# Recognition of a Four-Helix Bundle by a Nanobody

The target in this study was a four-helix bundle protein from Gemmatimonadaceae, and the sequence used may represent one domain of it.

Target sequence: MTHNPLSLKVVQRAFALSVDVHRMADQAQDAMARLSPGMRNQLLRAVNSIALNLAEGAGHASPAKTAAFCNTAIGSCNEVELQLRLARALNIVSADADLLIEDVIEVRKMTFGFRKHVLVKPERP

Starting nanobody (VHH) sequence: QLQLVESGGGLVQAGGSMRLSCAASRNIADMQMGWHRQAPGKQRELVAKILGETIRYADSVKGRFTISRDNTKNTVYLQMNSLKVEDTAVYYCAALDVFLLEYYWGQGTQVTVSS

Structure prediction before any mutation:
């Protein structure tokens, strides 16, 4: 059995974030479609990318490849945060979306920490 | 399968307190647990959630409600203080099992806050 990516706390948090964002997007789907067509699909793709890239990175033995997947996940976190803030500014979603912004900021911080850990940890054959 | 059973709801005067419980049929220590509520004619909304040490509250309840869990009893609580009429809703317990990728809901418990 290789590394189980769901045992990593950052992957678990990213998955939970994806579920919570999906639920919010479902509640707001009519407003999103009316006020910002395409936002729902773009947001959901970006948030799912966080967990998927972290899971794939966790499966590599190479620190450089793991760090590259972390970098992609960080970019997706930035996209999710911006889209959530835009949805708030457009009144597409309520102030409760601010909880999801807090969550994605935490996941991004955890992803930075994971990348740092991988880059400073020596690889042993 | 996970079963969630809420209890503790009922009628309470505004300004009062109430504690909801959500009993789970198996271990919940590694799950995201949450409380949601649905007032008549409104969409179900998040009230509070807990995953590990991270706790989040909706702005409308922050400072008044406290979510907690007792993993030895597989139970999640929602302590509701300084209740307002607008807190009247059916309250639902939710669990997200991040290992099995499954989401579960309880049947809900009615909370009615009278003036």
């Amino acid at each position: 059995m290789t590394h189980n990516p769901l045992s990593l706390k950052v992957v678990q948090r990213a998955f939970a974030l994806s579920v919570d964002v999906h639920r919010m997007a479902d509640q707001a789907q009519d407003a999103m479609a009316r006020l910002s067509p395409g936002m729902r699909n773009q947001l959901l793709r970006a948030v799912n990318s966080i967990a998927l890239n972290l899971a794939e990175g966790a499966g590599h033995a190479s620190p450089a490849k793991t760090a590259a997947f972390c970098n992609t996940a960080i970019g997706s976190c930035n996209e999710v945060e911006l889209q959530l803030r835009l949805a708030r500014a457009l009144n597409i979603v309520s102030a409760d979306a601010d909880l999801l912004i807090e969550d994605v900021i935490e996941v991004r911080k955890m992803t930075f920490g994971f990348r740092k850990h991988v880059l400073v940890k020596p690889e042993r054959p | 399968q996970l079963q969630l059973v809420e209890s503790g709801g009922g009628l309470v005067q505004a300004g009062g307190s109430m504690r909801l419980s959500c009993a789970a049929s198996r271990n919940i220590a590694d799950m995201q647990m949450g409380w949601h509520r649905q007032a008549p004619g409104k969409q179900r909304e998040l009230v509070a959630k807990i995953l590990g040490e991270t706790i989040r509250y909706a702005d409308s309840v922050k400072g008044r409600f406290t979510i907690s869990r007792d993993n030895t009893k597989n139970t999640v609580y929602l302590q509701m203080n300084s209740l307002k009429v607008e807190d009247t809703a059916v309250y639902y317990c939710a669990a997200l099992d991040v290992f099995l990728l499954e989401y579960y809901w309880g049947q809900g418990t009615q909370v009615t806050v009278s003036s």

The site lay on two helical stretches of the target, one from Leu6 to Gln27 and the other from Asp96 to Glu106. The first mixed nonpolar side chains with polar and charged ones, while the second was strongly acidic.

All structures and changes in binding described here were computed, and none was measured in an experiment. Residues are numbered sequentially along each chain, without an antibody numbering scheme. Each trial introduced one mutation into the best design so far, called the reference. The first reference was the starting nanobody, which could not be placed on the target with confidence.

## 1. Phe99→Ala

The first mutation removed the aromatic ring of binder Phe99 in CDR3, the third of the nanobody's recognition loops. With the starting pose uncertain, the ring had no assignable partners. Predicted affinity was lower. The mutant's placement was also uncertain, so a loss of useful nonpolar surface was only a possible explanation.

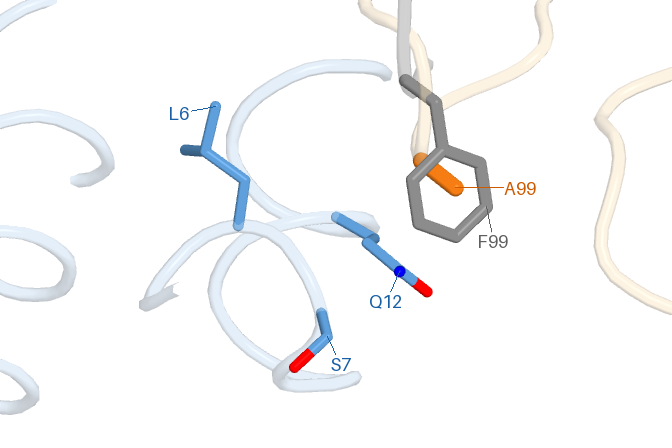
Binder Phe99→Ala with target Leu6, Ser7 and Gln12, showing the old side chain in gray, the new one in orange and target residues in blue. Only one of the repeated predictions is pictured each time, with dashes for its possible hydrogen bonds; some don't hold up in repeat predictions, and the text doesn't count them.

## 2. Leu96→Tyr

Binder Leu96, also in CDR3 and without known partners, became a larger aromatic residue bearing a hydroxyl. This lowered predicted affinity, and leucine was retained. No dependable pose emerged to show whether size or polarity was responsible.

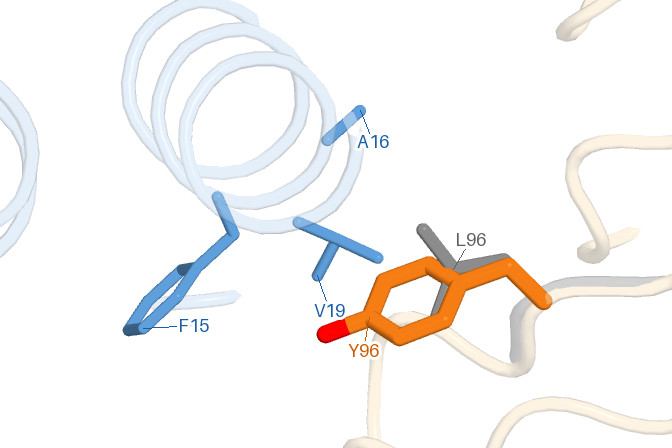
Binder Leu96→Tyr beside target Phe15, Ala16 and Val19.

## 3. Leu51→Gly

In CDR2, binder Leu51, whose contacts were likewise undefined, lost its side chain altogether. The variant had lower predicted affinity than the reference, and its position on the target remained unresolved. Glycine offers little packing surface and makes a loop more flexible, and either property could have contributed.

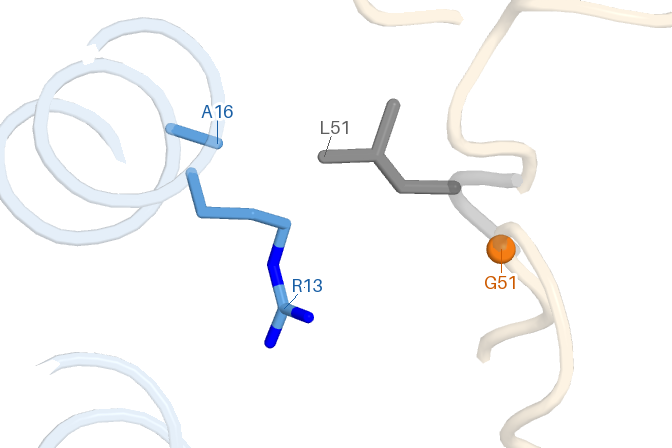
Binder Leu51→Gly with target Arg13 and Ala16.

## 4. Thr54→Asp

A carboxylate replaced the small, neutral side chain of binder Thr54, a CDR2 residue with no established contacts. Predicted affinity came out lower. Without a reliable complex, the effect of adding a charge could not be separated from that of removing the hydroxyl.

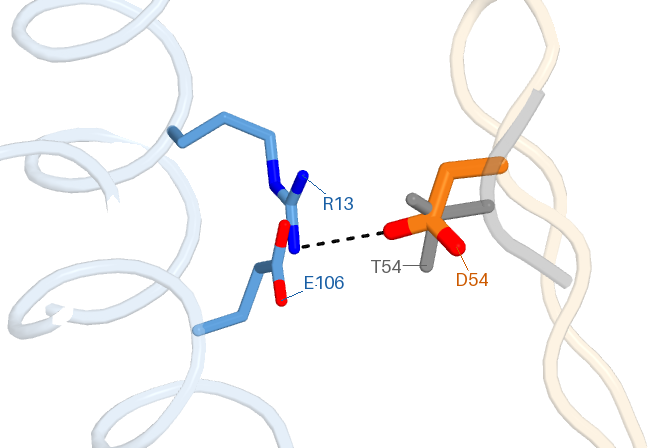
Binder Thr54→Asp near target Arg13 and Glu106.

## 5. Lys49→Arg

This CDR2 mutation preserved the positive charge of binder Lys49, whose partners were still unknown. The result was a lower predicted affinity, again without a trustworthy pose. Since arginine ends in a broad, flat guanidinium group and lysine in a compact amine, the outcome suggested that shape mattered here.

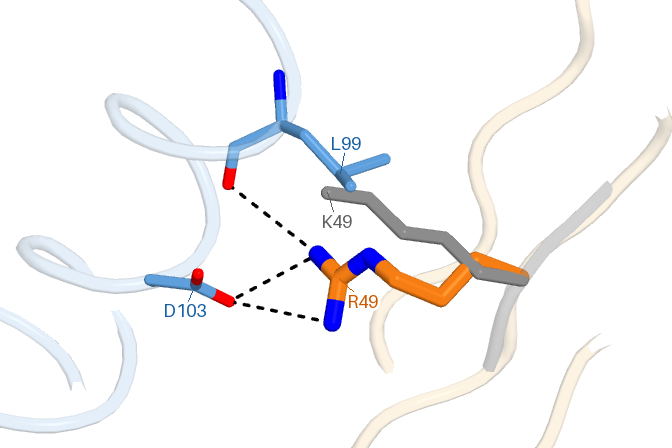
Binder Lys49→Arg with target Leu99 and Asp103, the old binder superimposed on the new pose.

## 6. Arg56→Glu

The charge of binder Arg56, another CDR2 residue with undetermined contacts, was reversed. Predicted affinity fell, so arginine stayed. A preference for positive charge would make sense near an acidic helix, but the mutant was too poorly placed to confirm that reading.

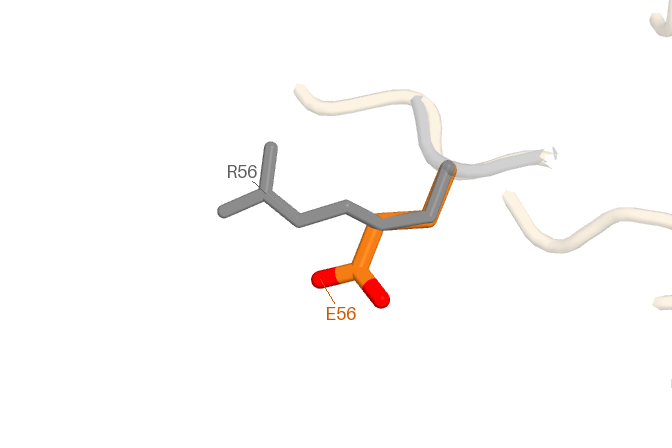
Binder Arg56→Glu, with the old binder superimposed on the new pose and no target residue near enough to draw.

## 7. Gln32→Leu

In CDR1, binder Gln32, as yet without assigned partners, exchanged its amide for a branched hydrocarbon. The mutation gave a lower predicted affinity. Leucine's side chain cannot form hydrogen bonds, which may have mattered, although the modelled complex was too doubtful to identify a lost interaction.

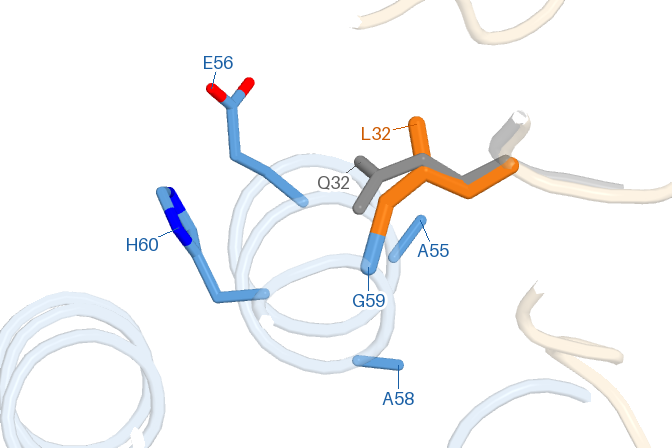
Binder Gln32→Leu with target Ala55, Glu56, Ala58, Gly59 and His60, the old binder superimposed on the new pose.

## 8. Thr54→Ser

Binder Thr54, its contacts still undefined, this time lost a methyl group and kept its hydroxyl. Predicted affinity was essentially unchanged, the pose stayed uncertain, and the starting nanobody remained the reference. Taken with the aspartate variant, the result suggested that a small, neutral hydroxyl side chain suited this position, with or without the methyl group.

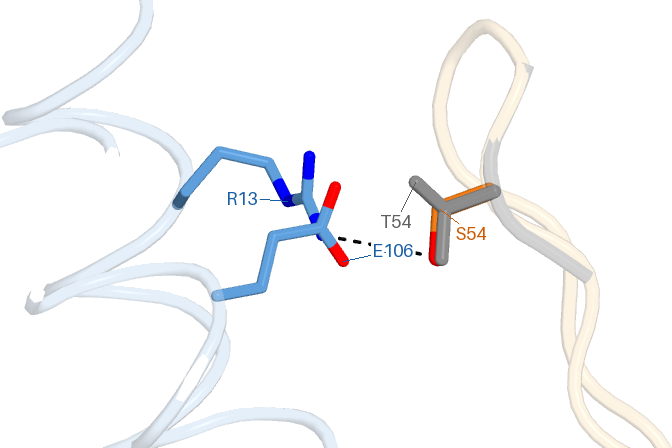
Binder Thr54→Ser near target Arg13 and Glu106.

## 9. Gly52→Asp

A short acidic side chain was added at binder Gly52 in CDR2, where no contacts could previously be assigned. Predicted affinity was higher, and the mutant became the reference.

The nanobody now adopted a well-defined pose. Its Asp52 lay against target Lys9 and formed salt bridges with both Lys9 and Arg13. Residues four apart in a helix project from roughly the same face, which allows one carboxylate to reach both. This charge pairing probably helped locate the loop, and replacing a flexible glycine may also have steadied it.

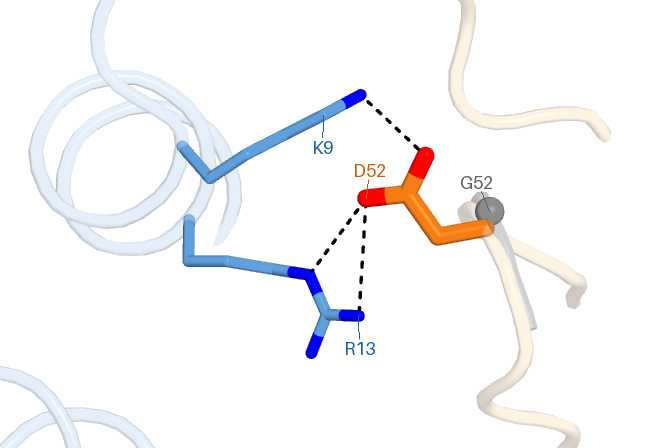
Binder Gly52→Asp with target Lys9 and Arg13.

## 10. Leu100→Asp

Aspartate next replaced binder Leu100, a CDR3 residue that made no persistent contact with the target. There was little change in predicted affinity, and the mutation was not carried forward.

The new side chain found no steady partner either, which probably explained the tolerance. Elsewhere, binder Asp52 lost its salt bridge to target Arg13, while binder Leu96 and Phe99 lost their packing against target Phe15 and Ser7, respectively. These shifts carried no evident net cost.

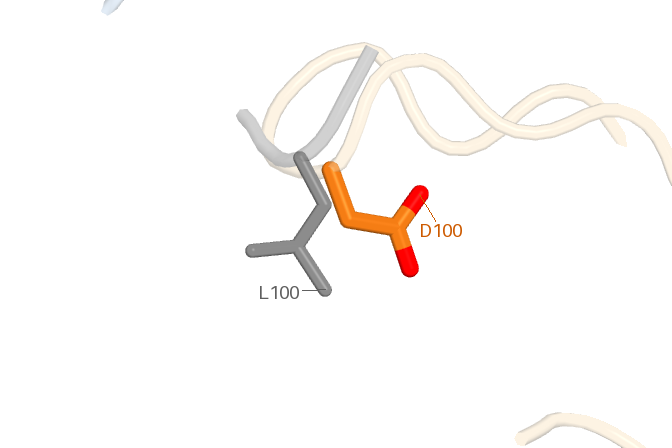
Binder Leu100→Asp, with no target residue near enough to draw.

## 11. Lys49→Tyr

In the reference, binder Lys49 formed salt bridges with target Asp20 and Asp103, linking the two helical stretches. Replacing it with tyrosine made predicted affinity far lower, and the nanobody no longer had a reliable placement.

A neutral aromatic ring cannot balance two neighbouring carboxylates as an ammonium group can. Arginine had also been disfavored, albeit in the starting design, so the position appeared to need both the charge and the slender shape of lysine.

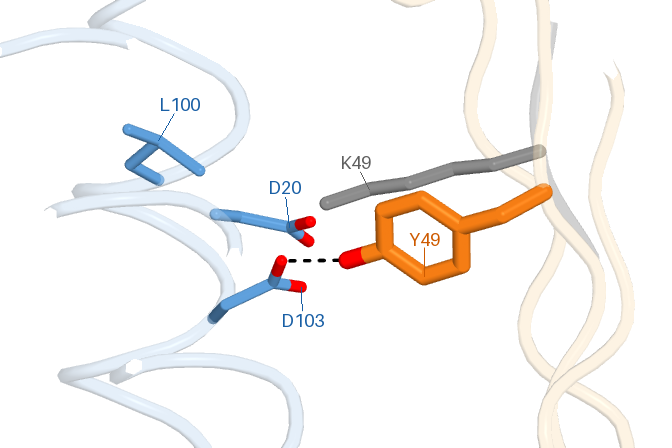
Binder Lys49→Tyr among target Asp20, Leu100 and Asp103.

## 12. Tyr103→Phe

Binder Tyr103 in CDR3 rested against target Arg23 and also hydrogen-bonded to it. Removing its hydroxyl left predicted affinity about the same, and the reference kept tyrosine. Phenylalanine preserved the packing but lost the hydrogen bond. That bond apparently contributed little, as is common when water can satisfy the same polar groups.

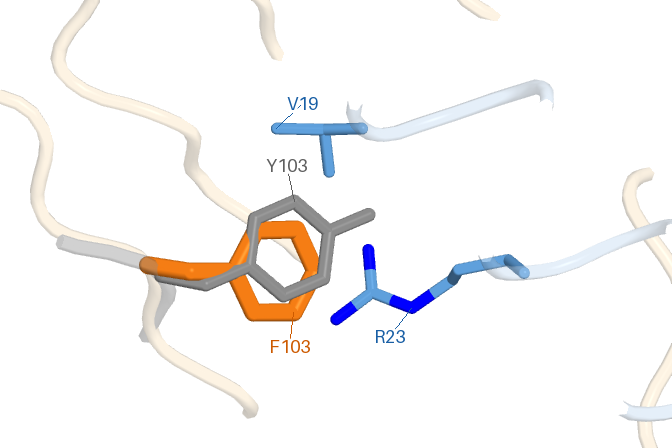
Binder Tyr103→Phe beside target Val19 and Arg23.

## 13. Leu51→Glu

Binder Leu51, which packed against target Arg13, was changed to negatively charged glutamate. Predicted affinity dropped sharply, and no credible pose remained.

A nearby arginine was thus not enough to make an acid favorable. Because glycine had also done worse than leucine, the position probably depended on nonpolar bulk, which can lie along the hydrocarbon portion of an arginine. Repulsion from the adjacent binder Asp52 may have added to the penalty.

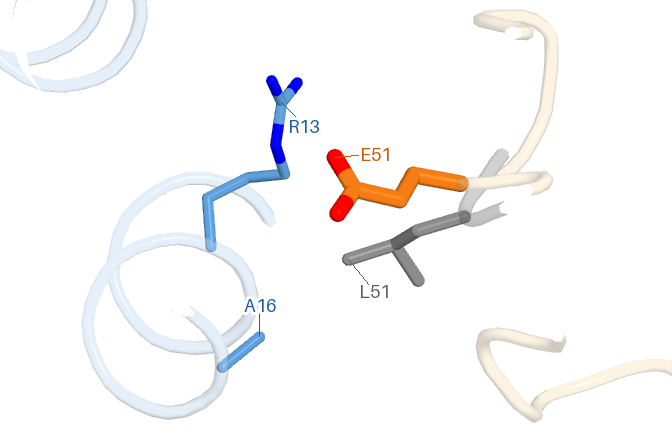
Binder Leu51→Glu with target Arg13 and Ala16.

## 14. Leu101→Ser

In CDR3, binder Leu101 made nonpolar contacts with target Leu6 and Phe15. It was replaced by the small, polar serine. The variant showed higher predicted affinity and became the reference, carrying Gly52→Asp + Leu101→Ser.

Ser101 only grazed target Phe15. Binder Leu96 also lost its packing against that ring, and binder Tyr103 lost its hydrogen bond to target Arg23, while Leu46 of the binder framework gained contact with target Leu99. The local contacts did not explain the improvement. One possibility was that a smaller residue let the whole nanobody settle differently across the helices.

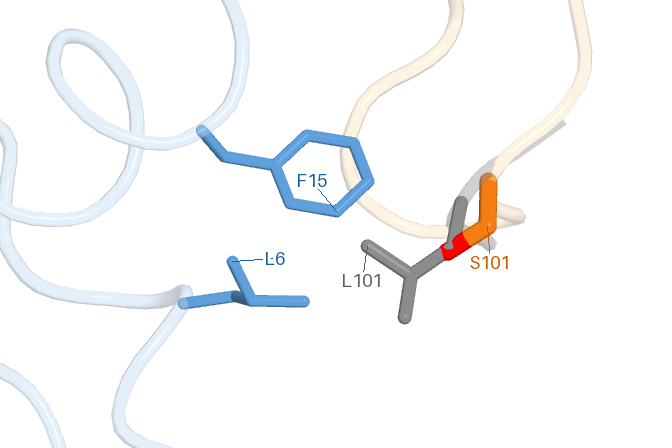
Binder Leu101→Ser near target Leu6 and Phe15.

## 15. Ser101→Arg

Binder Ser101, in glancing contact with target Phe15, gave way to a long, positively charged side chain. Predicted affinity was lower than with serine, which was therefore kept.

Arg101 restored packing against target Phe15, and binder Leu51 gained a backbone hydrogen bond to target Arg13, so added contacts were a poor guide to the outcome. Both leucine and arginine engaged Phe15 more fully than serine, yet both fared worse. The simplest inference was that bulk at this position cost more than its packing returned.

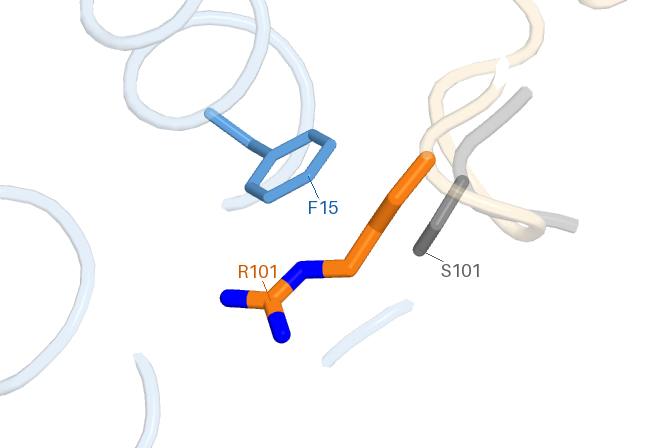
Binder Ser101→Arg beside target Phe15.

## 16. Asp30→Phe

Binder Asp30 in CDR1, which had no consistent target partner, was converted to phenylalanine. A much lower predicted affinity followed, and the pose became uncertain.

No lost contact of the aspartate accounted for this. It may have supported the conformation of its loop or provided a longer-range attraction to the target's basic residues. Alternatively, the ring may have been hard to accommodate.

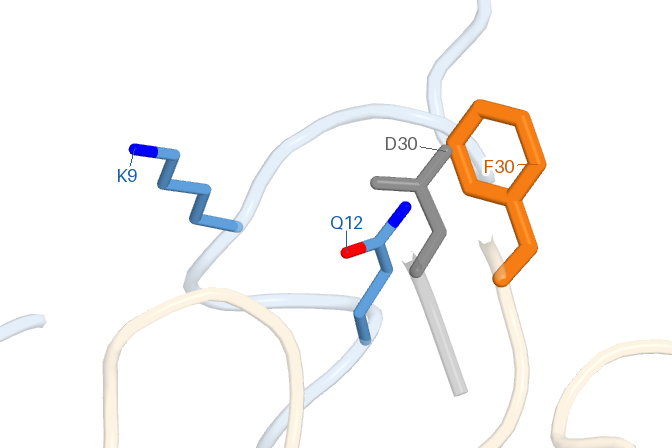
Binder Asp30→Phe with target Lys9 and Gln12.

## 17. Leu51→Phe

Binder Leu51, still lying against target Arg13, was enlarged to phenylalanine. Predicted affinity was far higher, and this variant became the reference.

The ring kept the contact with target Arg13 and extended it to Gln12 and Ala16. Alanine leaves a shallow space among longer side chains on a helix, and a flat aromatic group probably covered this patch more fully than leucine. That interpretation fitted every variant at the position: removing the side chain or making it acidic was unfavorable, whereas enlarging its nonpolar surface was favorable.

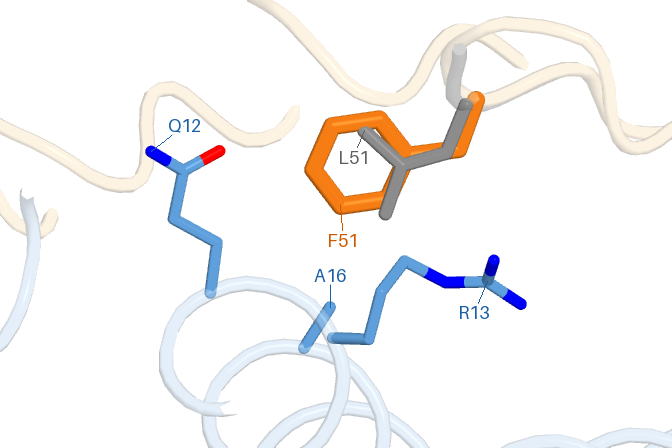
Binder Leu51→Phe with target Gln12, Arg13 and Ala16.

## The resulting design

The best design overall carried Leu51→Phe + Gly52→Asp + Leu101→Ser. Its predicted affinity was far higher than that of the starting nanobody, and its interface was modelled with confidence.

Final nanobody sequence: QLQLVESGGGLVQAGGSMRLSCAASRNIADMQMGWHRQAPGKQRELVAKIFDETIRYADSVKGRFTISRDNTKNTVYLQMNSLKVEDTAVYYCAALDVFLSEYYWGQGTQVTVSS

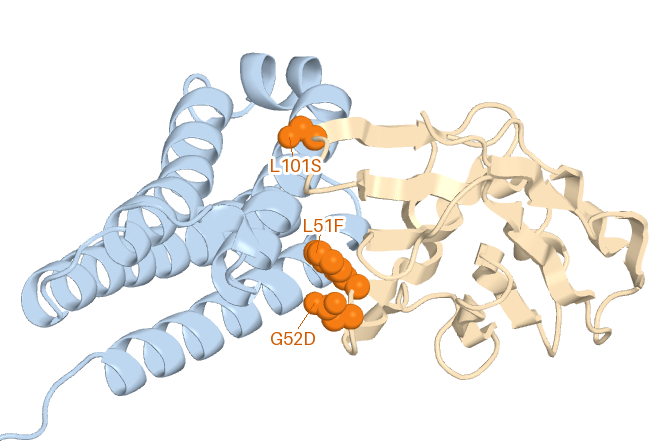
The whole final complex, with the target in pale blue, the binder in pale orange and the side chains that differ from the start as orange spheres.

## What the target wanted from a binder

The predictions favored a CDR2 matched closely to the target's pattern of charge. Binder position 51 did best with an aromatic ring over target Gln12, Arg13 and Ala16. Position 52 suited a short acid, which in the final complex retained its salt bridge to target Lys9 but not to Arg13. Position 49 called for lysine between target Asp20 and Asp103. A small hydroxyl residue suited position 54, where threonine hydrogen-bonded to target Arg13 and Glu106. Binder Arg56 formed salt bridges with target Glu102, Asp103 and Glu106, despite lying near the like charge of Arg13.

In CDR3, the favored design combined nonpolar contacts with a small residue at position 101. Binder Leu96 covered target Ala16 and Val19, binder Val98 met target Gln12 and Phe15, and binder Phe99 lay against target Leu6 and Gln12. The ring at binder position 103 rested on target Val19 and Arg23, and its hydroxyl had appeared dispensable.

Elsewhere, binder Gln32 hydrogen-bonded to target Asp20. The framework also took part, with binder Leu46 against target Leu99 and binder Lys62 paired with target Glu102, although no trial tested those positions.

The predictions argued most strongly against tyrosine at binder position 49, glutamate at 51 and phenylalanine at 30, even though Asp30 had no steady contact. They also disfavored bulk at 101. With less structural support, since the poses were uncertain, they counted against leucine at 32, arginine at 49, glycine at 51, acids at 54 or 56, tyrosine at 96 and alanine at 99.